An arginine sits on a helix of a bacterial antibiotic biosynthesis monooxygenase, offering a binder both a positive charge to pair with and a long carbon stem to lean against. That enzyme is our target, and the binder is a nanobody, numbered here sequentially along its chain rather than by an antibody scheme. All structures and binding effects below are computed, not measured, and may be mistaken.

Target sequence: MHAIYFRWKVASGHEQDFERAWQELTELIRAERGGLGSRLHRCADGHYFAYAQWPSELVWAVQPEPTARMAELRNQMRACAELVDGPLRGDVVADLLVSATPE

Starting nanobody: QVQLQESGGGLVQAGGSLRLSCAASGRTSSITAVGWFRQAPGKEREFVAAISIYGDLTKYVDSVKGRFTISRDNSKNTVYLEMNSLKPEDTAVYYCGAMLWFPGLPTREDLVDYWGQGTQVTVSS

The predicted pose of the binder on its target:
């Protein structure tokens, strides 16, 4: 399993638009491109960071061209934010995450 | 936070060759793919070729297939466009564009996050 980290600086007042576009884009990547999901985190200083998972580095690296909808959502995110770090990529060598959701 | 500098343009006779370079600086680790675009006088900027930085993907517009070759040297943060059998209709300003973080190839302008300033290629008959 291959993991990717990104960080954005989101323009003040555009946080909801950024979060919505990121969510929709992530849902499409999961549904159409083999992504294993992502978690988005809001920081106190207007920064966001995301952790994303893929089955392998190869699956991520050989992705076909973005669809028109994916490109539109990506551009909505770019209109709200600047990428300030990443992609930082690595293979998962230990996974000790647990769900916070009780039964 | 990414700067792109094109070089290698110039005047060449039809049938000749040029090699364009796109050197990247700044946060180059964020670049996932690079594309070349061109704009002839009075026309829209059009896609020419693209290459992924992390995979073995390339794409070309049909009019340049077999004549142009895109390649990369990641140790120099540089992408090359080798142009052979040049024709007068290849005359244009050539721009490189970088796509950040997103997987795939920047085959459209709206996928490009940072542009170079362009280099002129003029092919005389």
């Amino acid at each position: 399993m291959h993991a990717i980290y990104f960080r954005w600086k989101v323009a003040s007042g555009h946080e909801q638009d950024f979060e919505r576009a990121w969510q929709e884009l992530t849902e499409l990547i999961r549904a159409e491109r083999g992504g294993l999901g992502s978690r988005l985190h809001r920081c106190a200083d207007g920064h966001y960071f995301a952790y994303a998972q893929w089955p392998s580095e190869l699956v991520w690296a050989v992705q076909p061209e973005p669809t028109a909808r994916m490109a539109e959502l990506r551009n909505q995110m770019r209109a709200c934010a600047e990428l300030v770090d990443g992609p930082l990529r690595g293979d998962v060598v230990a996974d000790l995450l647990v769900s916070a959701t009780p039964e | 936070q990414v700067q792109l500098q094109e070089s290698g343009g110039g005047l060449v006779q039809a049938g000749g060759s040029l090699r364009l370079s796109c050197a990247a600086s700044g946060r180059t680790s964020s670049i996932t793919a690079v594309g070349w675009f061109r704009q002839a006088p009075g026309k829209e900027r059009e896609f020419v070729a693209a290459i992924s930085i992390y995979g073995d993907l390339t794409k070309y517009v049909d009019s340049v297939k077999g004549r142009f070759t895109i390649s990369r040297d990641n140790s120099k943060n540089t992408v090359y466009l080798e142009m052979n059998s040049l024709k007068p209709e290849d005359t244009a300003v050539y721009y490189c564009g970088a796509m950040l973080w997103f997987p795939g190839l920047p085959t459209r302008e709206d996928l490009v996050d940072y542009w170079g300033q362009g280099t002129q290629v003029t092919v005389s008959s």

The arginine is the target's Arg74. The nanobody's CDR3 loop lies against it and reaches into a hydrophobic patch nearby, while CDR1 meets a target strand and CDR2 sits near the target's Trp60. Each step modifies the best design so far and is compared with it.

## Step 1: Positions 108, 110 and 114

CDR3 receives threonine in place of Arg108, glutamate in place of Asp110 and proline in place of Tyr114. Asp110 hydrogen-bonds through its backbone to the target's Asn75 and Arg78. Arg108 only grazes the target's Pro66, Ala68 and Ala71, and Tyr114 brushes its Glu82.

The calculation strongly disfavors the trio and finds no reliable binding pose. Proline may distort the base of the loop, but no single replacement can be blamed.

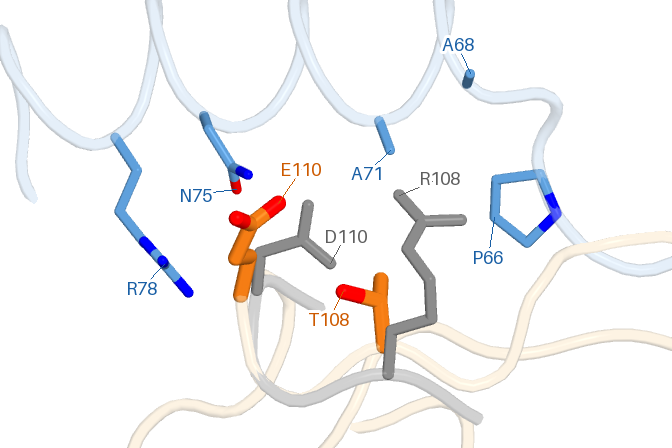
Glu110 and Thr108 are overlaid on the earlier pose near target Pro66, Asn75 and Arg78, with old side chains gray, new ones orange and target residues blue. In every panel, a dashed line is a polar contact in that particular model; the text goes by what most predictions agree on, which may be fewer bonds.

## Step 2: Position 103

Next comes glutamine in place of Pro103, a CDR3 residue resting on the target's Trp60 and Gln63.

This variant outperforms the start in silico and is carried forward. Gln103 keeps both contacts and adds a backbone hydrogen bond to the target's Arg33. The neighboring Phe102 now reaches the target's Met70, though the binder's Thr32 leaves Trp60. Removing the rigid proline ring plausibly lets the loop settle more comfortably.

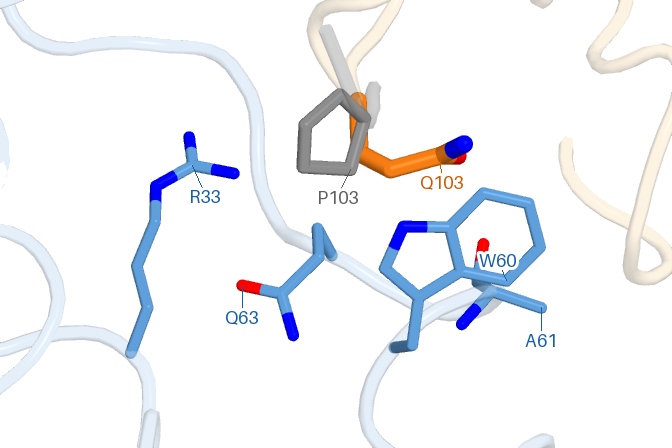
Glutamine replaces Pro103 beside target Arg33, Trp60 and Gln63.

## Step 3: Position 27

CDR1 gets tyrosine in place of Arg27, which lies against the target's Val84 and hydrogen-bonds to the backbone of its Leu83.

The design underperforms badly in silico. Tyr27 hardly reaches Val84, and hydrogen bonds vanish from the binder's Ser30 to target Gly86 and from Gln103 to target Arg33. In this setting, the ring seems unable to take over the arginine's hold on the strand.

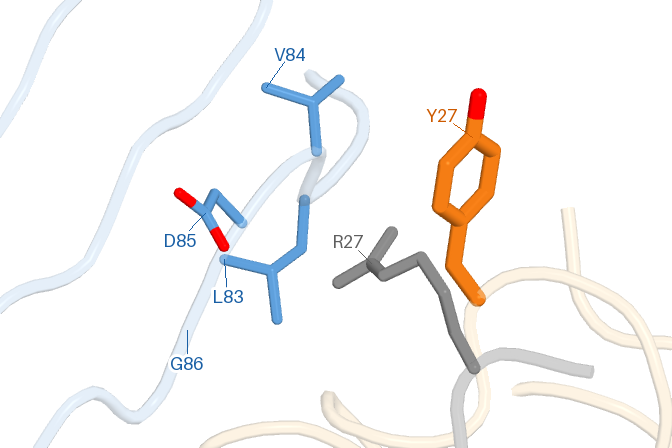
Tyrosine replaces Arg27 near target Leu83, Val84 and Gly86.

## Step 4: Position 100

This step puts tyrosine in place of Leu100, a CDR3 residue that contacts the target's Leu83.

The replacement is heavily disfavored by the calculation. Tyr100 gives up Leu83 and merely skims the target's Arg74 and Arg78, while Gln103 trades its bond to target Arg33 for contact with target Trp54. The larger ring probably does not fit where leucine does, shifting the loop.

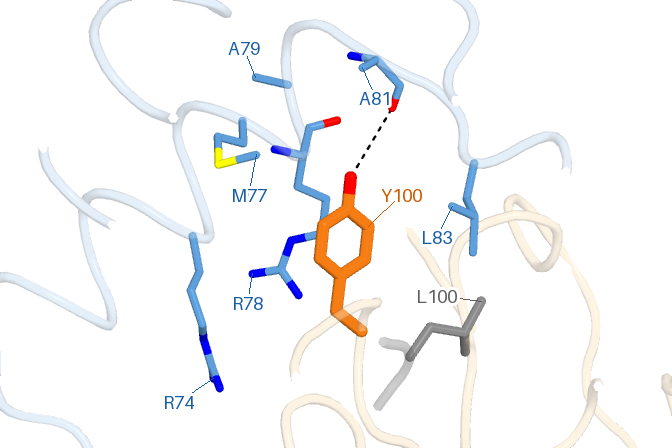
Tyrosine replaces Leu100 near target Arg74, Arg78 and Leu83.

## Step 5: Position 27 again

Now we have serine in place of Arg27, the CDR1 residue touching the target's Leu83 and Val84.

The calculation disfavors it. Ser27 makes no lasting contact, probably because it is too short to reach the strand. The binder's Leu57 also loses target Val62, and Gln103 loses its bond to target Arg33.

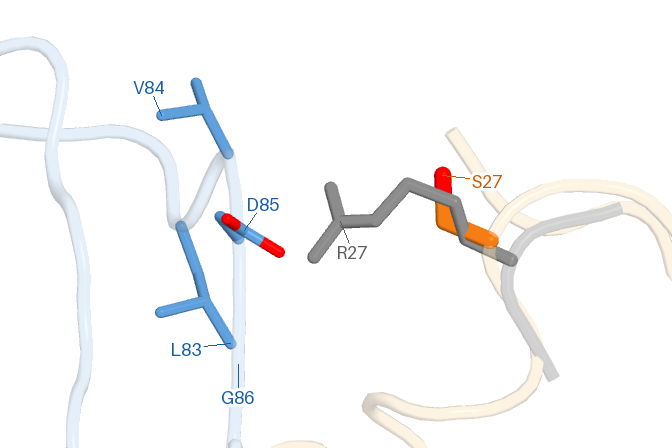
Serine replaces Arg27 near target Leu83 and Val84.

## Step 6: Position 57

CDR2 takes isoleucine in place of Leu57, which sits against the target's Val62.

The variant underperforms in silico. Ile57 still touches Val62, so the local contacts do not explain the result. Farther away, Gln103 again exchanges target Arg33 for Trp54.

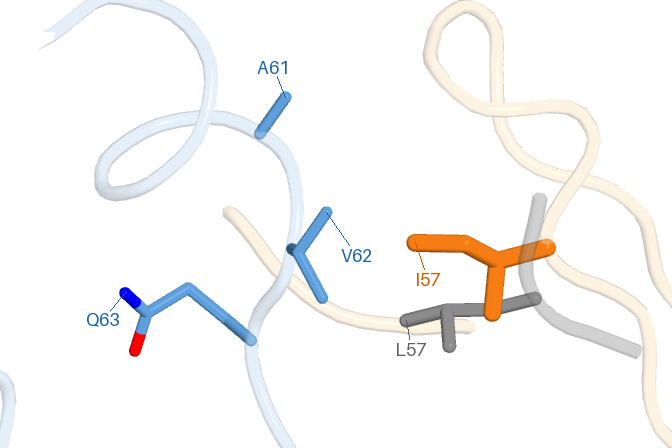
Isoleucine replaces Leu57 beside target Val62.

## Step 7: Position 99

Here the change is aspartate in place of Met99, a CDR3 residue in only glancing contact with the target's Arg74.

A negative charge near an arginine sounds attractive, yet the calculation disfavors it sharply and yields no dependable pose. Methionine may support the loop from within, where a charge would be costly to bury.

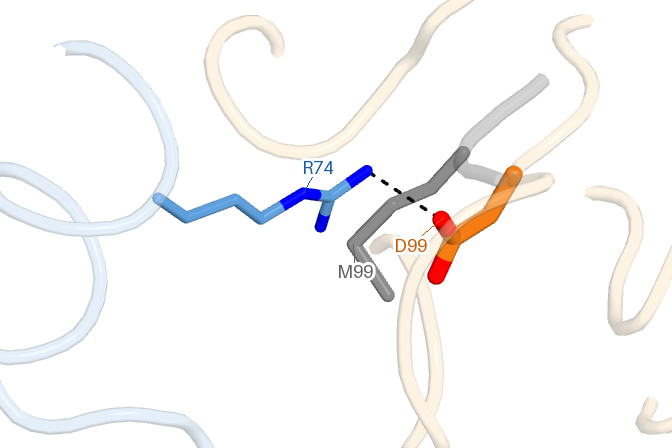
Aspartate replaces Met99 near target Arg74.

## Step 8: Position 102

This step introduces leucine in place of Phe102, whose ring in CDR3 is surrounded by the target's Leu25, Arg33, Pro66, Met70 and Arg74.

Leucine is favored by the calculation and joins the best design so far. It keeps all those neighbors except Arg33. The binder's Met99 gains target Pro66, Tyr54 gains target Pro87, and Arg27 forms a salt bridge with target Glu82 while leaving Val84. The binder's Ser30 and Lys59 lose their links to target Gly86 and Glu65, respectively. A smaller hydrophobic side chain that still fills the pocket may let the whole nanobody seat better.

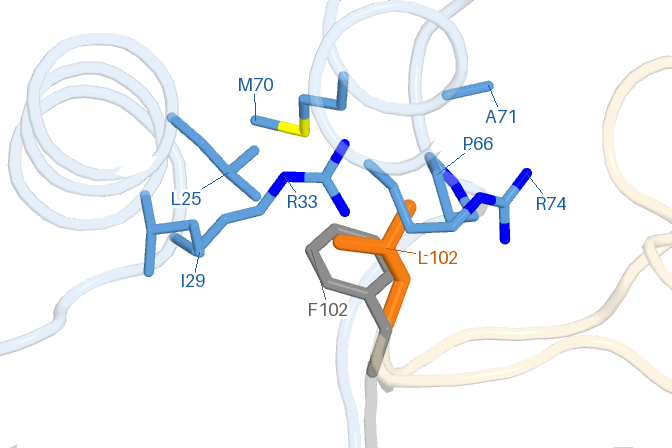
Leucine replaces Phe102 among target Leu25, Pro66, Met70 and Arg74.

## Step 9: Positions 101, 107 and 111

CDR3 now has tyrosine in place of Trp101, glutamate in place of Thr107 and tyrosine in place of Leu111. Trp101 nestles among the target's Trp8, Arg74, Met77, Arg78 and Leu83. Thr107 hydrogen-bonds to the target's Glu65, and Leu111 covers its Glu65 and Pro66.

Together they underperform by a wide margin in silico, with no trustworthy pose. A smaller ring could underfill the tryptophan's pocket, and glutamate could repel Glu65, but the effects cannot be separated.

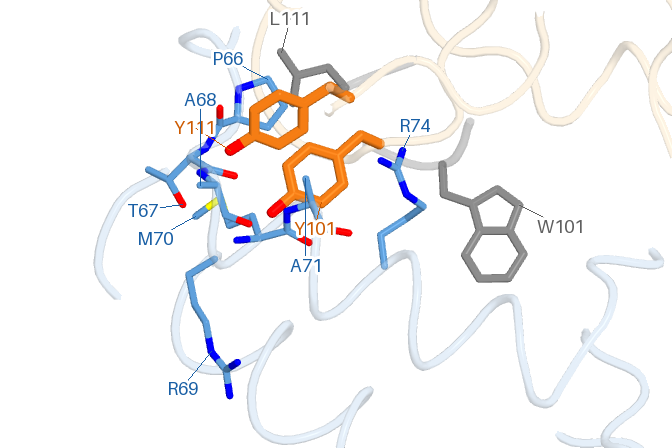
Tyr101 and Tyr111 are overlaid on the earlier pose near target Pro66, Met70 and Arg74.

## Step 10: Position 111

The next replacement is arginine in place of Leu111, the CDR3 residue lying over the target's Glu65 and Pro66.

It is strongly disfavored by the calculation, which cannot place the binder with confidence. Although arginine might pair with Glu65, the target's Arg74 is also close, and a compact nonpolar side chain probably suits this spot better.

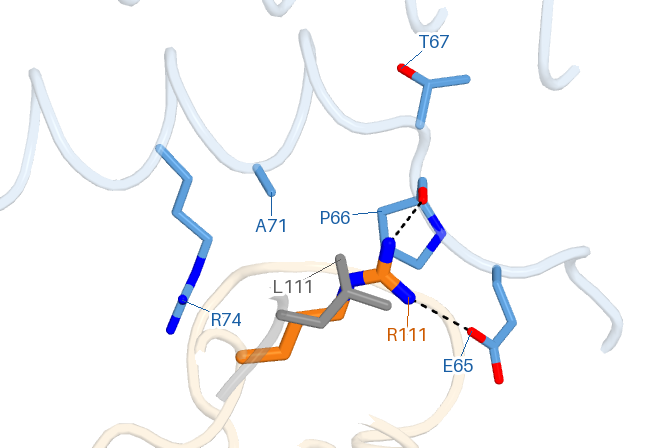
Arginine replaces Leu111 near target Glu65, Pro66 and Arg74.

## Step 11: Position 103 again

This step restores proline in place of Gln103, which rests on the target's Trp60 and Gln63.

The reversal underperforms severely in silico and leaves the pose uncertain. The direction agrees with step 2, and the size suggests that proline's rigidity is even less welcome next to Leu102.

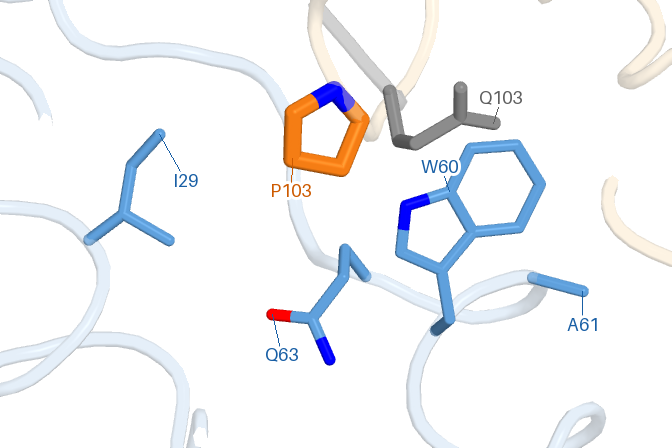
Proline replaces Gln103 near target Trp60 and Gln63.

## Step 12: Positions 30, 106 and 114

The replacements are arginine in place of Ser30 in CDR1, with glutamate in place of Pro106 and phenylalanine in place of Tyr114 in CDR3. Ser30 and Pro106 lightly touch the target's Leu83 and Glu65, respectively. Tyr114 lies against the target's Arg78 and hydrogen-bonds to it.

The calculation disfavors this set by a large margin and settles on no clear pose. Either new charge could meet a like charge, at target Arg78 or Glu65, though neither is tested alone.

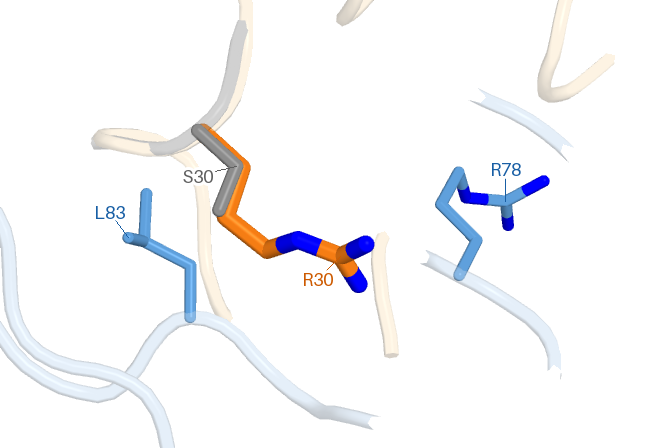
Arg30 is overlaid on the earlier pose near target Arg78 and Leu83.

## Step 13: Positions 30, 104 and 111

Here we have glycine in place of Ser30, lysine in place of Gly104 and phenylalanine in place of Leu111. Ser30 grazes the target's Leu83, Gly104 skirts its loop from Gln63 to Pro66, and Leu111 contacts its Glu65 and Pro66.

In silico, the combination greatly underperforms, and no convincing pose emerges. CDR3 may need glycine's flexibility or lack room for the larger side chains, but the cause is unresolved.

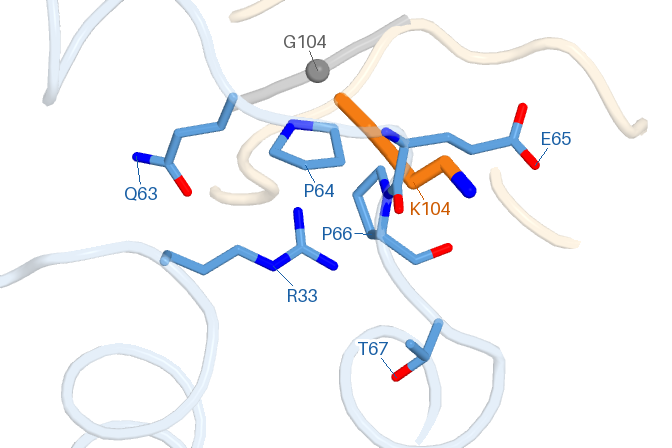
Lys104 is overlaid on the earlier pose beside target Gln63, Pro64, Glu65 and Pro66.

## Step 14: Positions 102, 103 and 113

CDR3 receives glutamine in place of Leu102, phenylalanine in place of Gln103 and glutamate in place of Asp113. Leu102 fills the pocket by the target's Leu25 and Met70, Gln103 touches its Trp60 and Gln63, and Asp113 forms salt bridges with its Arg74 and Arg78.

The calculation comes out heavily against this design, without a reliable pose. A polar amide in a largely hydrophobic pocket is one suspect, but the other replacements may matter as much.

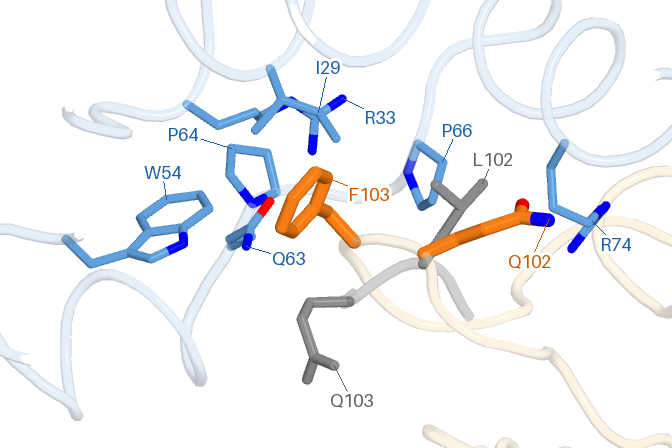
Gln102 and Phe103 are overlaid on the earlier pose near target Arg33, Gln63, Pro66 and Arg74.

## Step 15: Position 102 again

This step places valine in place of Leu102, which contacts the target's Leu25, Pro66, Met70 and Arg74.

Valine underperforms dramatically in silico, and the binder has no well-defined pose. Shorter and branched close to the backbone, it probably cannot reach as deep as leucine or phenylalanine.

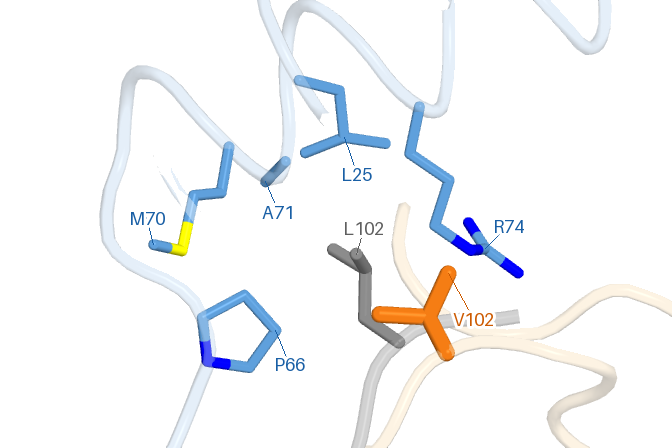
Valine replaces Leu102 near target Leu25, Pro66, Met70 and Arg74.

## Step 16: Positions 27, 57 and 114

Each CDR changes, with tyrosine in place of Arg27, glutamine in place of Leu57 and phenylalanine in place of Tyr114. Arg27 pairs with the target's Glu82 and bonds to its Leu83 backbone. Leu57 touches target Val62, and Tyr114 leans on and hydrogen-bonds to target Arg78.

The calculation favors the combination, which becomes the best design so far. Tyr27 lies along the target's Leu83 and Val84 and hydrogen-bonds to the backbone of its Asp85 and Gly86. Gln57 keeps Val62, and Phe114 stays against Arg78 without the hydrogen bond. The binder's Ser29 gains a bond to target Gly86, and Gln103 reaches target Ala61. Tyrosine seems to fit here as it did not in step 3, but this step alone cannot assign credit.

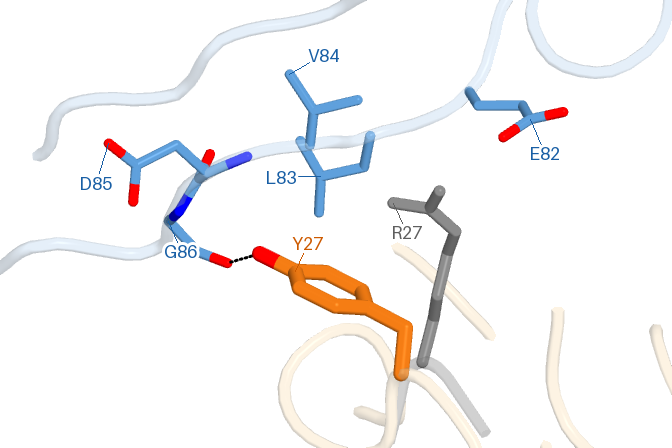
Tyrosine replaces Arg27 along the target stretch from Glu82 to Gly86.

## Step 17: Position 27 revisited

This step returns arginine in place of Tyr27, which contacts the target from Leu83 to Gly86.

The calculation is essentially indifferent, so tyrosine stays. Arg27 swaps those contacts for a salt bridge with target Glu82, and Gln103 loses target Ala61. The two ways of holding the strand appear comparable, suggesting that the gain in step 16 owes more to Gln57, Phe114 or both.

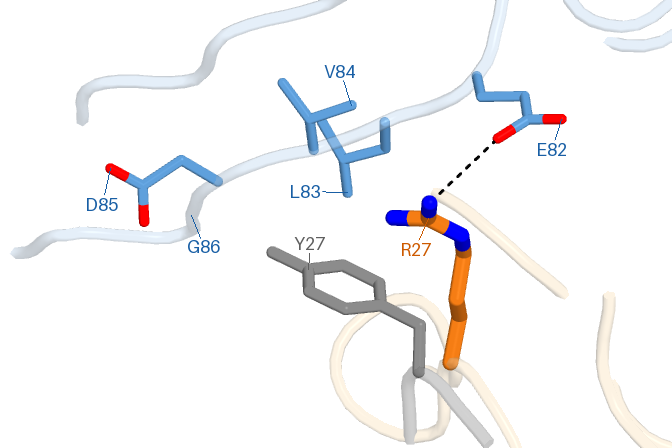
Arginine replaces Tyr27 near target Glu82, Leu83 and Val84.

## What the target wants

The best design overall comes from step 16 and carries Tyr27, Gln57, Leu102, Gln103 and Phe114. It far outperforms the start in silico, with a confidently predicted interface.

Final nanobody: QVQLQESGGGLVQAGGSLRLSCAASGYTSSITAVGWFRQAPGKEREFVAAISIYGDQTKYVDSVKGRFTISRDNSKNTVYLEMNSLKPEDTAVYYCGAMLWLQGLPTREDLVDFWGQGTQVTVSS

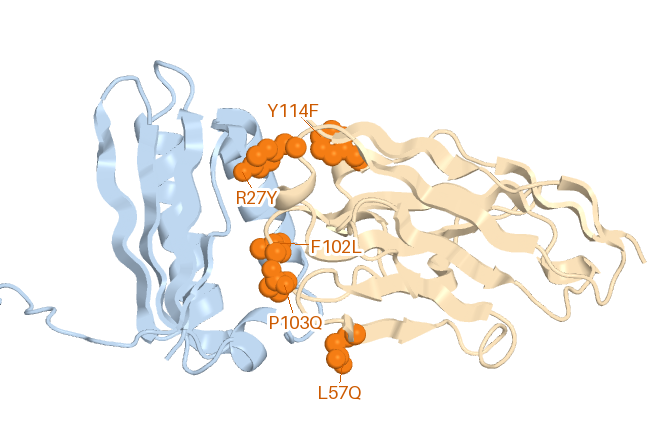
The final complex shows the target in pale blue and the binder in pale orange, with side chains that differ from the start as orange spheres.

The predictions favor an interface carried by CDR3. The binder's Trp101 fills the hydrophobic patch by the target's Trp8, Met77 and Leu83, while Asp113 pairs with the target's Arg74 and Arg78. Thr107 and Arg108 engage the target's Glu65. None of these binder residues is replaced alone, so the case for them rests mainly on their modelled contacts.

Single replacements give firmer guidance. The calculation prefers leucine at binder position 102 to both the bulkier phenylalanine and the shorter valine, and glutamine to proline at 103. It favors keeping the nonpolar Met99, Leu100 and Leu111. At the edges, position 27 appears to need a long side chain that reaches the target's strand, with arginine serving in each setting tested and tyrosine only in the later one. Gln57 and Phe114 are supported as a pair.

The predictions argue against a charge at binder position 99 or 111, tyrosine at 100, serine at 27 and isoleucine at 57, even where a nearby opposite charge or a close chemical resemblance makes the replacement look safe.